Student: The target is a DUF6265 domain-containing protein from an unclassified Sphingomonas: MPLAATGSDDNTGLPEWLAGRWCGADGPQGQTCETWQQAAGGTMLGTSQTVKDGKTVAFEFLRITLEGGIAVYLPQPGGNPPVPFRAVAGKEGVTFVNAAHDYPQRIQYRRVSDMLTAEISLADGSKAMRWTFNRVH

The starting minibinder is: MIDKLRKFIVEKDGITQILYVYSNPPVDNVTLMISFYKDGEVVKKEPYLVKEAKEKGYIVKEVPVQ

Folding the sequences together gives this model.
């Protein structure tokens, strides 16, 4: 009798195309890689890590989970408690919003082939900052 | 049309910050996360367009990355 059969996995609404390992260009501030596991149990787990001169200089624990059928992005920079951002309807990729947060208020991921773009901004898209990553196999 | 790594020197009140961003727009429309210092410690960070930072009295220069 499988214990896991007490509920069904439903990953509907999760950005499953995000799964993989994604690295930015190496540069003077180091190289940042984001890794996202395949969706399971209504959740995607991820990490962000910046390595400079052989040392980790920044990291984040990341997850996207379903709450009432809505994807919620939960970043934990340095492992600190998360500020949640809820998915909103959009035309490209996935966009998460928390208008009560000072900055960012909006976080967007977009994927084109093996290129991933992450963008943060105010809710109206102003004061945008972006990072571009390539998929690593 | 593609974002690239850009380097900015930001200075006000004797404090200099070196900032790296991936960005594409003209300098004045680039967003920088500028730190505010008190007693040698960062007390907050704010997102400023370069144009806004200049209006607030920052000296802002884009310089070569290397």
């Amino acid at each position: 009798m499988p214990l896991a059969a007490t509920g069904s996995d439903d990953n509907t609404g999760l950005p499953e195309w995000l799964a993989g390992r994604w690295c930015g260009a190496d540069g003077p501030q180091g190289q940042t890689c984001e890794t996202w596991q395949q969706a399971a149990g209504g959740t995607m787990l991820g990490t962000s890590q910046t390595v400079k001169d052989g040392k980790t200089v920044a990291f984040e624990f990341l997850r996207i989970t379903l709450e009432g059928g809505i994807a919620v992005y939960l970043p934990q920079p340095g492992g600190n408690p998360p500020v949640p951002f809820r998915a909103v309807a959009g035309k490209e990729g996935v966009t998460f919003v928390n208008a009560a947060h000072d900055y960012p208020q909006r976080i967007q991921y977009r994927r084109v082939s093996d290129m991933l773009t992450a963008e943060i901004s105010l809710a109206d898209g102003s004061k945008a900052m972006r990072w571009t990553f390539n998929r690593v196999h | 049309m593609i974002d690239k790594l850009r380097k900015f020197i930001v200075e006000k009140d004797g404090i200099t910050q070196i900032l790296y961003v991936y960005s594409n727009p003209p300098v004045d429309n680039v967003t920088l996360m500028i730190s505010f210092y008190k007693d040698g410690e960062v007390v907050k960070k704010e997102p400023y367009l370069v144009k806004e930072a200049k209006e607030k009295g920052y000296i802002v220069k884009e310089v070569p990355v290397q």

Where do they meet?

Tutor: On a patch of target strands and loops. Binder Leu5 and Tyr20 rest against target Pro28, with Tyr20 also reaching Gln29. Binder Thr31, Met33 and Pro47 cover target Tyr103, Lys127 and Met129, while binder Asp3 and Glu52 form salt bridges to target Arg130 and Lys127, respectively. All structures and binding changes here are computed by a model, not measured. Each step is compared with the template, the best design so far.

Student: With L5F/T31Q, does the binder become less sticky?

Tutor: Yes, far less, the model predicts. Both swaps enlarge strand residues, Leu5 against target Pro28 and Thr31 against target Lys127 and Met129. No reliable pose emerges, perhaps because of crowding.

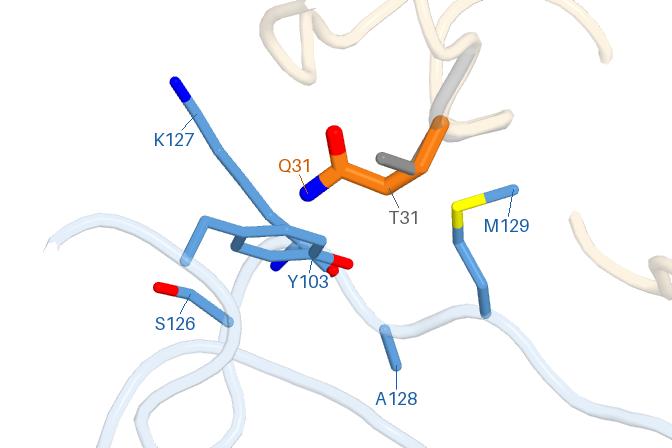
T31Q is overlaid on the earlier pose, with the old side chain gray, the new one orange, and target residues including Lys127 and Met129 blue. Dashes in these pictures mark polar contacts in a single prediction; the discussion ignores those that don't recur across predictions.

Student: Does V21I/M33Q improve binding?

Tutor: No, predicted binding is far worse, with no convincing pose. Binder Val21 only grazes target Met129, but Met33 lies against it and Tyr103. Polar glutamine may suit that greasy patch poorly, though neither swap is isolated.

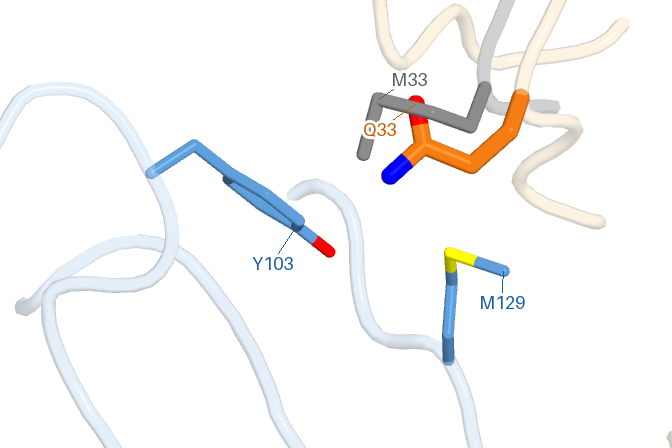
M33Q is shown beside target Tyr103 and Met129.

Student: Any benefit from P26D/I59T?

Tutor: Yes, a predicted benefit, and this becomes the template. Neither binder position, in a loop and the fifth strand respectively, steadily touches the target before or after, so contacts don't explain the gain.

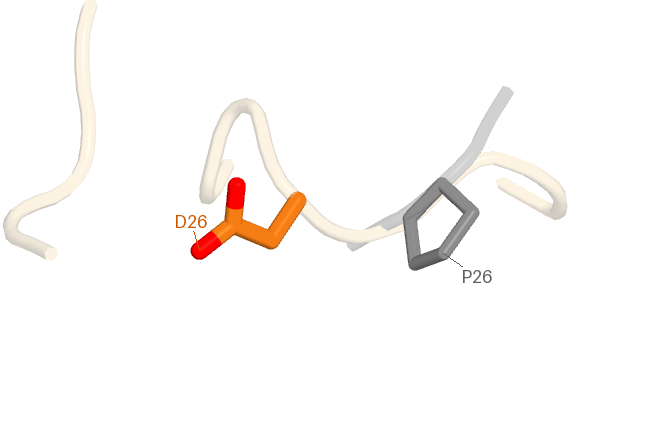
P26D is shown with the old binder overlaid on the new pose and no target residue nearby.

Student: Is the M33V/E52M variant less sticky?

Tutor: Yes, much less in the prediction, and its placement is uncertain. Valine may fall short of target Tyr103 and Met129, which Met33 reaches, and methionine cannot replace the salt bridge from helix residue Glu52 to target Lys127.

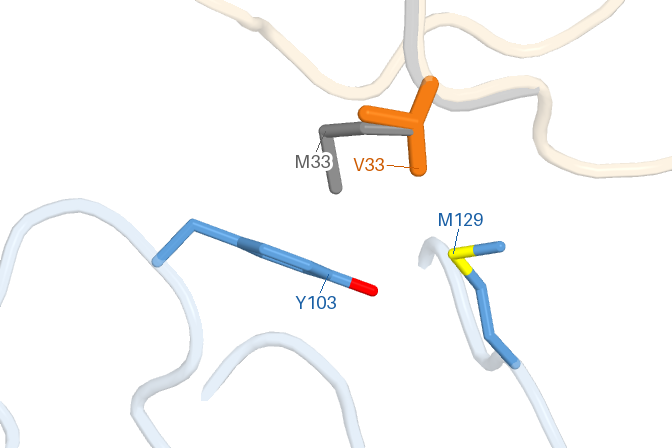
M33V is overlaid on the earlier pose beside target Tyr103 and Met129.

Student: Does Y22L/P47I improve binding?

Tutor: No, modelled binding drops sharply, leaving no dependable pose. Binder Tyr22 brushes target Arg130 and Trp131. Pro47, in the fourth strand, nestles against target Tyr103 and Lys127 and makes a backbone hydrogen bond to the lysine. Its compact ring may support that fit.

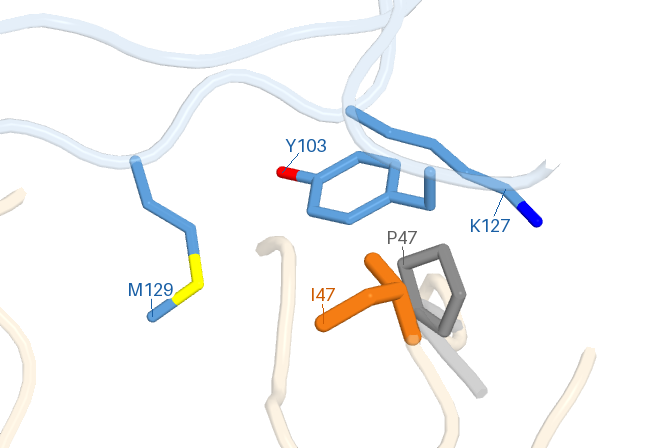
P47I is shown with target Tyr103, Lys127 and Met129.

Student: Any benefit from P25D/D26P?

Tutor: Yes, a large predicted benefit, making this the template. The binder loop regains Pro26, still without steady contact. Unlike the proline it replaces, Asp25 lightly touches target Arg130, whose opposite charge may attract it. Elsewhere, binder Ile2 now settles on target Met115 and binder Leu49 on target Lys127, suggesting a better overall fit.

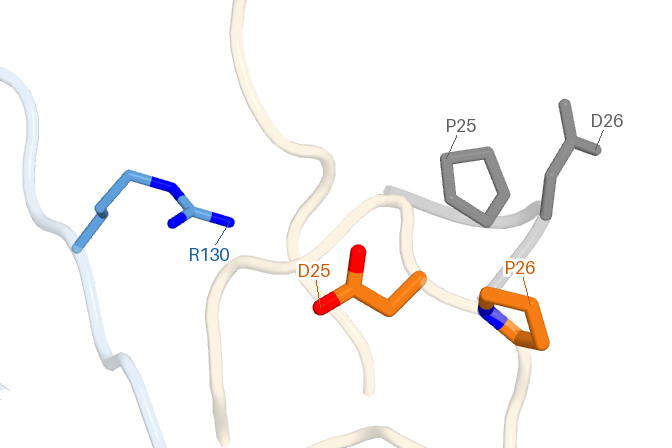
P25D/D26P is shown near target Arg130, with the old binder overlaid on the new pose.

Student: Does I2E/L49T make the binder less sticky?

Tutor: Yes, it is predicted to. Ile2's packing on target Met115 gives way to Glu2 grazing target Thr132, and the shorter Thr49 scarcely reaches target Lys127. Binder Glu46 also comes near target Asp102, a possible repulsion.

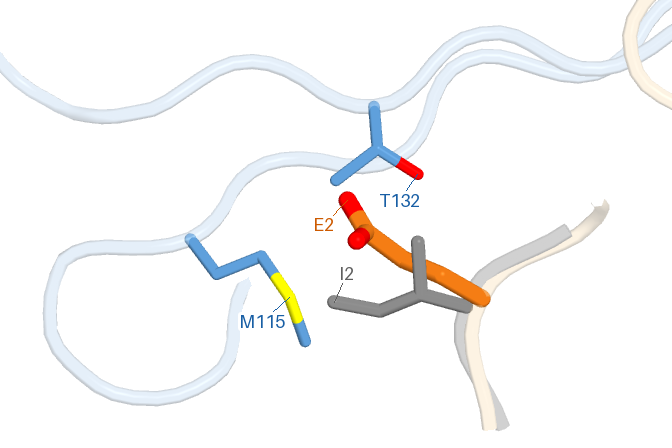
I2E is shown with target Met115 and Thr132.

Student: Does N29P/K45S improve binding?

Tutor: No, computed binding is worse. These binder positions, in a loop and the fourth strand, lack steady target contacts in either version, so the contacts offer no explanation.

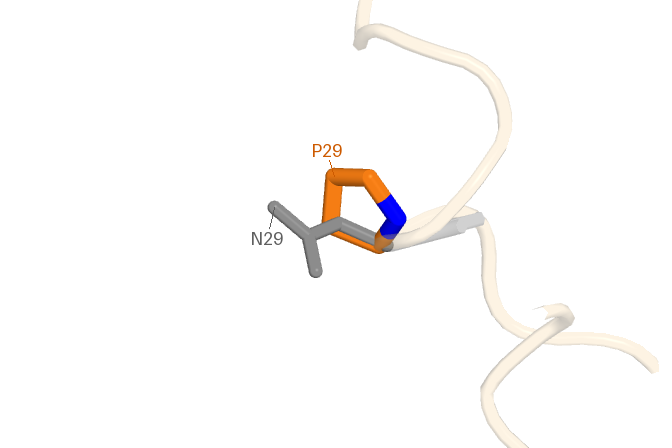
N29P is shown with no target residue close enough to draw.

Student: Any benefit from Y22W/D25Y?

Tutor: None. It's a major predicted liability, with no settled pose. In this template, binder Tyr22 rests on target Trp131, where tryptophan may be too bulky. Replacing Asp25 also removes a negative charge near target Arg130.

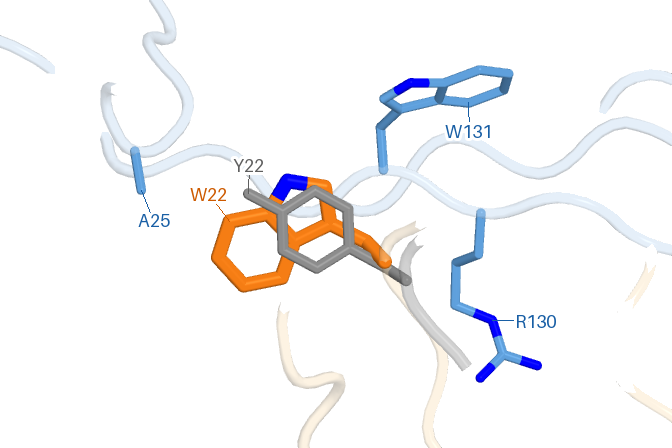
Y22W is shown with target Ala25, Arg130 and Trp131.

Student: With I2E/L49F, is the binder less sticky?

Tutor: Yes, according to the model. Phe49 keeps leucine's contact with target Lys127, while Glu2 lies against target Thr132 instead of Met115. Both I2E variants lose the Met115 contact and fare worse, hinting that it matters, though each carries another swap.

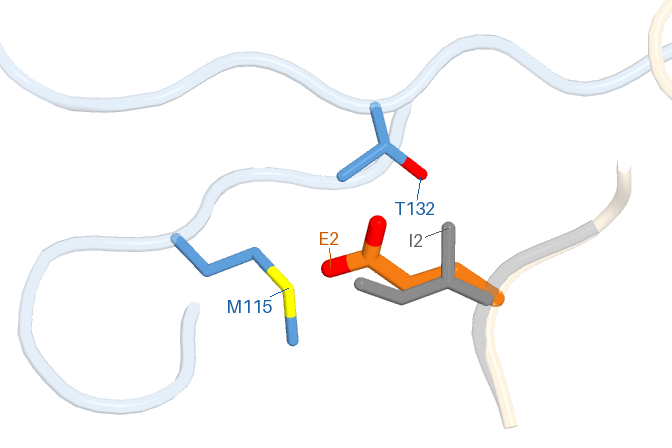
I2E appears beside target Met115 and Thr132.

Student: Does D3P/Y20F improve binding?

Tutor: No, expected binding is far worse, and the pose is unresolved. Proline cannot make loop residue Asp3's salt bridge to target Arg130. Phenylalanine keeps Tyr20's ring but drops its hydroxyl from the contact with target Pro28 and Gln29. Either loss could matter.

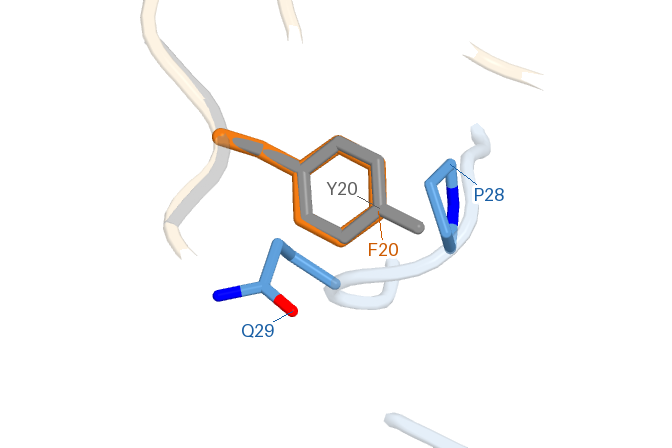
Y20F is overlaid on the earlier pose beside target Pro28 and Gln29.

Student: Any benefit from T31D/L49D?

Tutor: None. It's a severe modelled liability, without a trustworthy pose. Binder Thr31 and Leu49 both lean on target Lys127, and Thr31 also on Met129. Lysine has a long hydrocarbon stem, so aspartates may sacrifice packing despite their complementary charge.

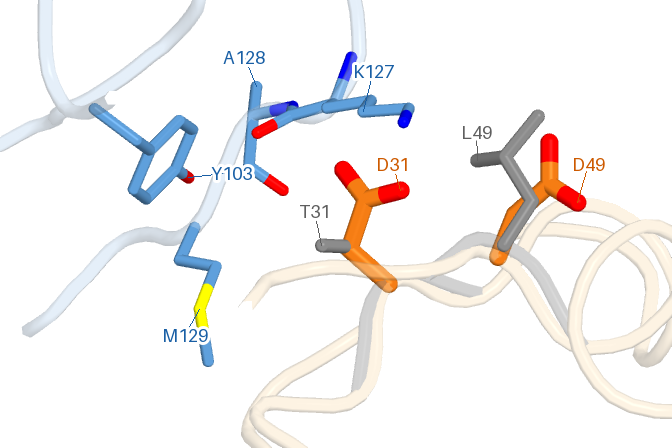
T31D/L49D is overlaid on the earlier pose near target Tyr103, Lys127 and Met129.

Student: Is D25M/P47Y less sticky?

Tutor: Yes, predicted stickiness falls steeply, and no clear pose remains. Methionine removes the binder's charge near target Arg130, while tyrosine may overfill Pro47's place against target Tyr103 and Lys127.

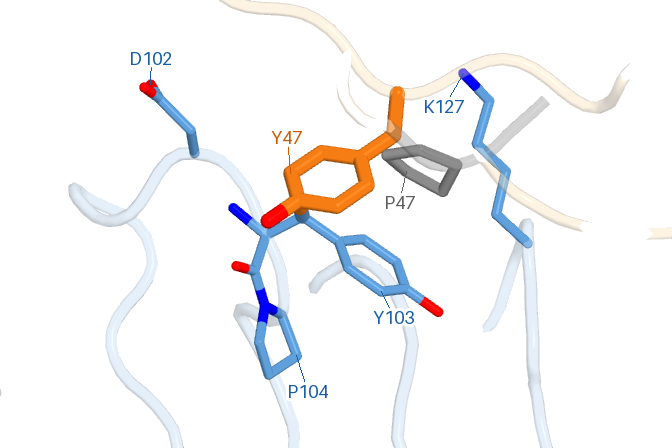
P47Y is shown with target Asp102, Tyr103, Pro104 and Lys127.

Student: Does Y20M/L49R improve binding?

Tutor: No, computed binding is much worse, with no reliable placement. The binder loses its aromatic ring against target Pro28 and Gln29, and arginine may repel target Lys127 where leucine fits against it.

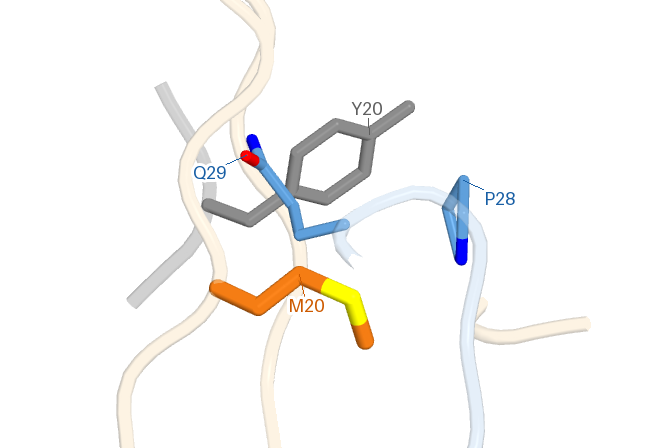
Y20M is shown with target Pro28 and Gln29.

Student: Any benefit from V21S/K54R?

Tutor: None. It's a large predicted liability. Ser21 loses valine's faint touch on target Met129, and binder helix position 54 has no steady contact either way. That hardly explains the drop, although serine might weaken the second strand, since valine favors strands more.

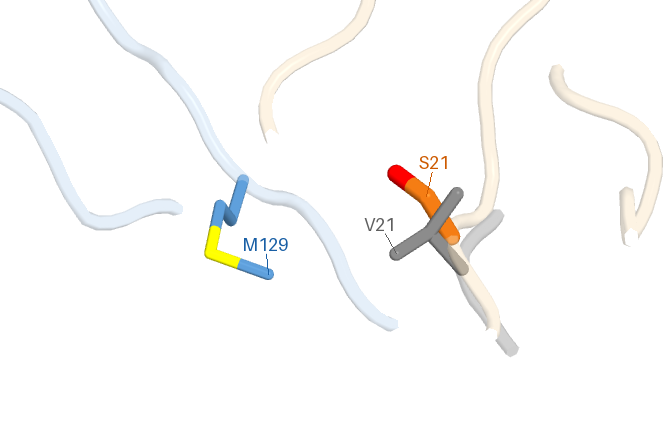
V21S is shown beside target Met129.

Student: Does I2T/E52L leave the binder less sticky?

Tutor: Yes, far less in the model, which cannot place it with confidence. Threonine offers target Met115 less hydrophobic surface than Ile2 does, and leucine forfeits Glu52's salt bridge to target Lys127.

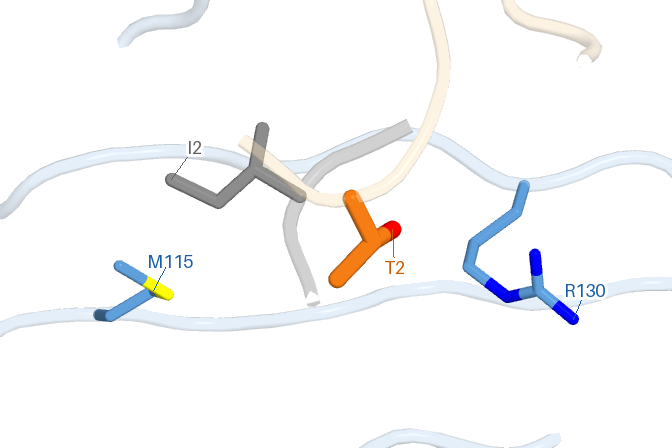
I2T is shown with target Met115 and Arg130.

Student: Does Y20F/P47D improve binding?

Tutor: No, predicted binding is far worse and the pose uncertain. Binder Tyr20, against target Pro28 and Gln29, again loses its hydroxyl, while charged aspartate may replace Pro47 poorly against target Tyr103 and Lys127. Their effects cannot be separated.

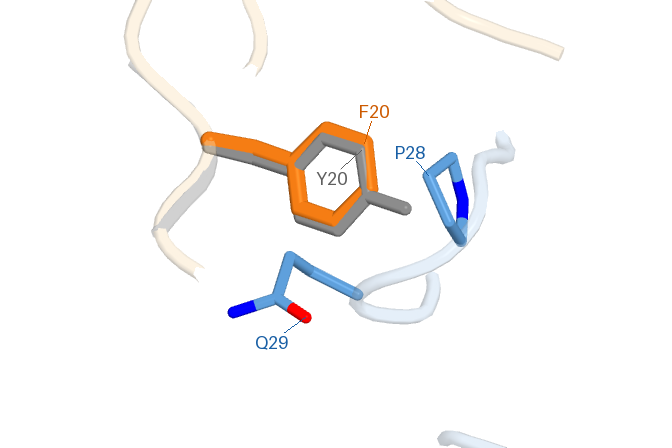
Y20F is laid onto the earlier pose near target Pro28 and Gln29.

Student: Which design is best overall?

Tutor: The template carrying P25D/I59T relative to the start, which it far surpasses in predicted binding, with a confidently modelled interface: MIDKLRKFIVEKDGITQILYVYSNDPVDNVTLMISFYKDGEVVKKEPYLVKEAKEKGYTVKEVPVQ

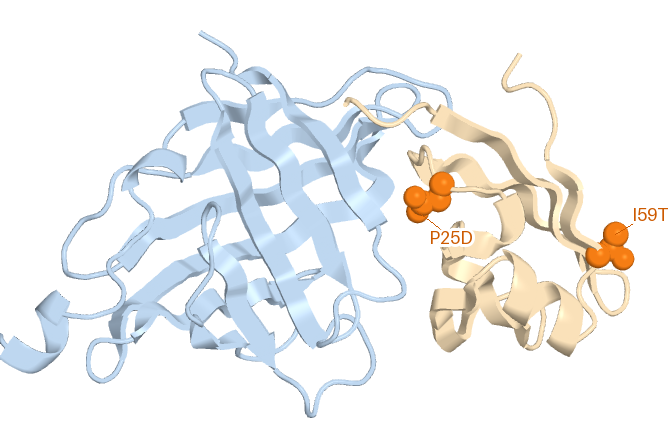
The final complex shows the target in pale blue and the binder in pale orange, with P25D/I59T as orange spheres.

Student: What does this target want from a binder?

Tutor: The predictions favor uncharged packing around target Tyr103, Lys127 and Met129, supplied by the binder's compact Thr31 and Pro47 and hydrophobic Met33 and Leu49. They also favor hydrophobic Ile2 on target Met115, Leu5 and Tyr20 on the target's Pro28 loop, and aromatic Tyr22 on target Trp131. Acidic binder residues complete the site: Glu52 pairs with target Lys127 and Asp3 with target Arg130, with Asp25 nearby and followed by Pro26.

They disfavor adding charge at packing positions, enlarging closely fitted side chains and removing salt bridges. Because the swaps come in pairs, each position's preference remains an inference.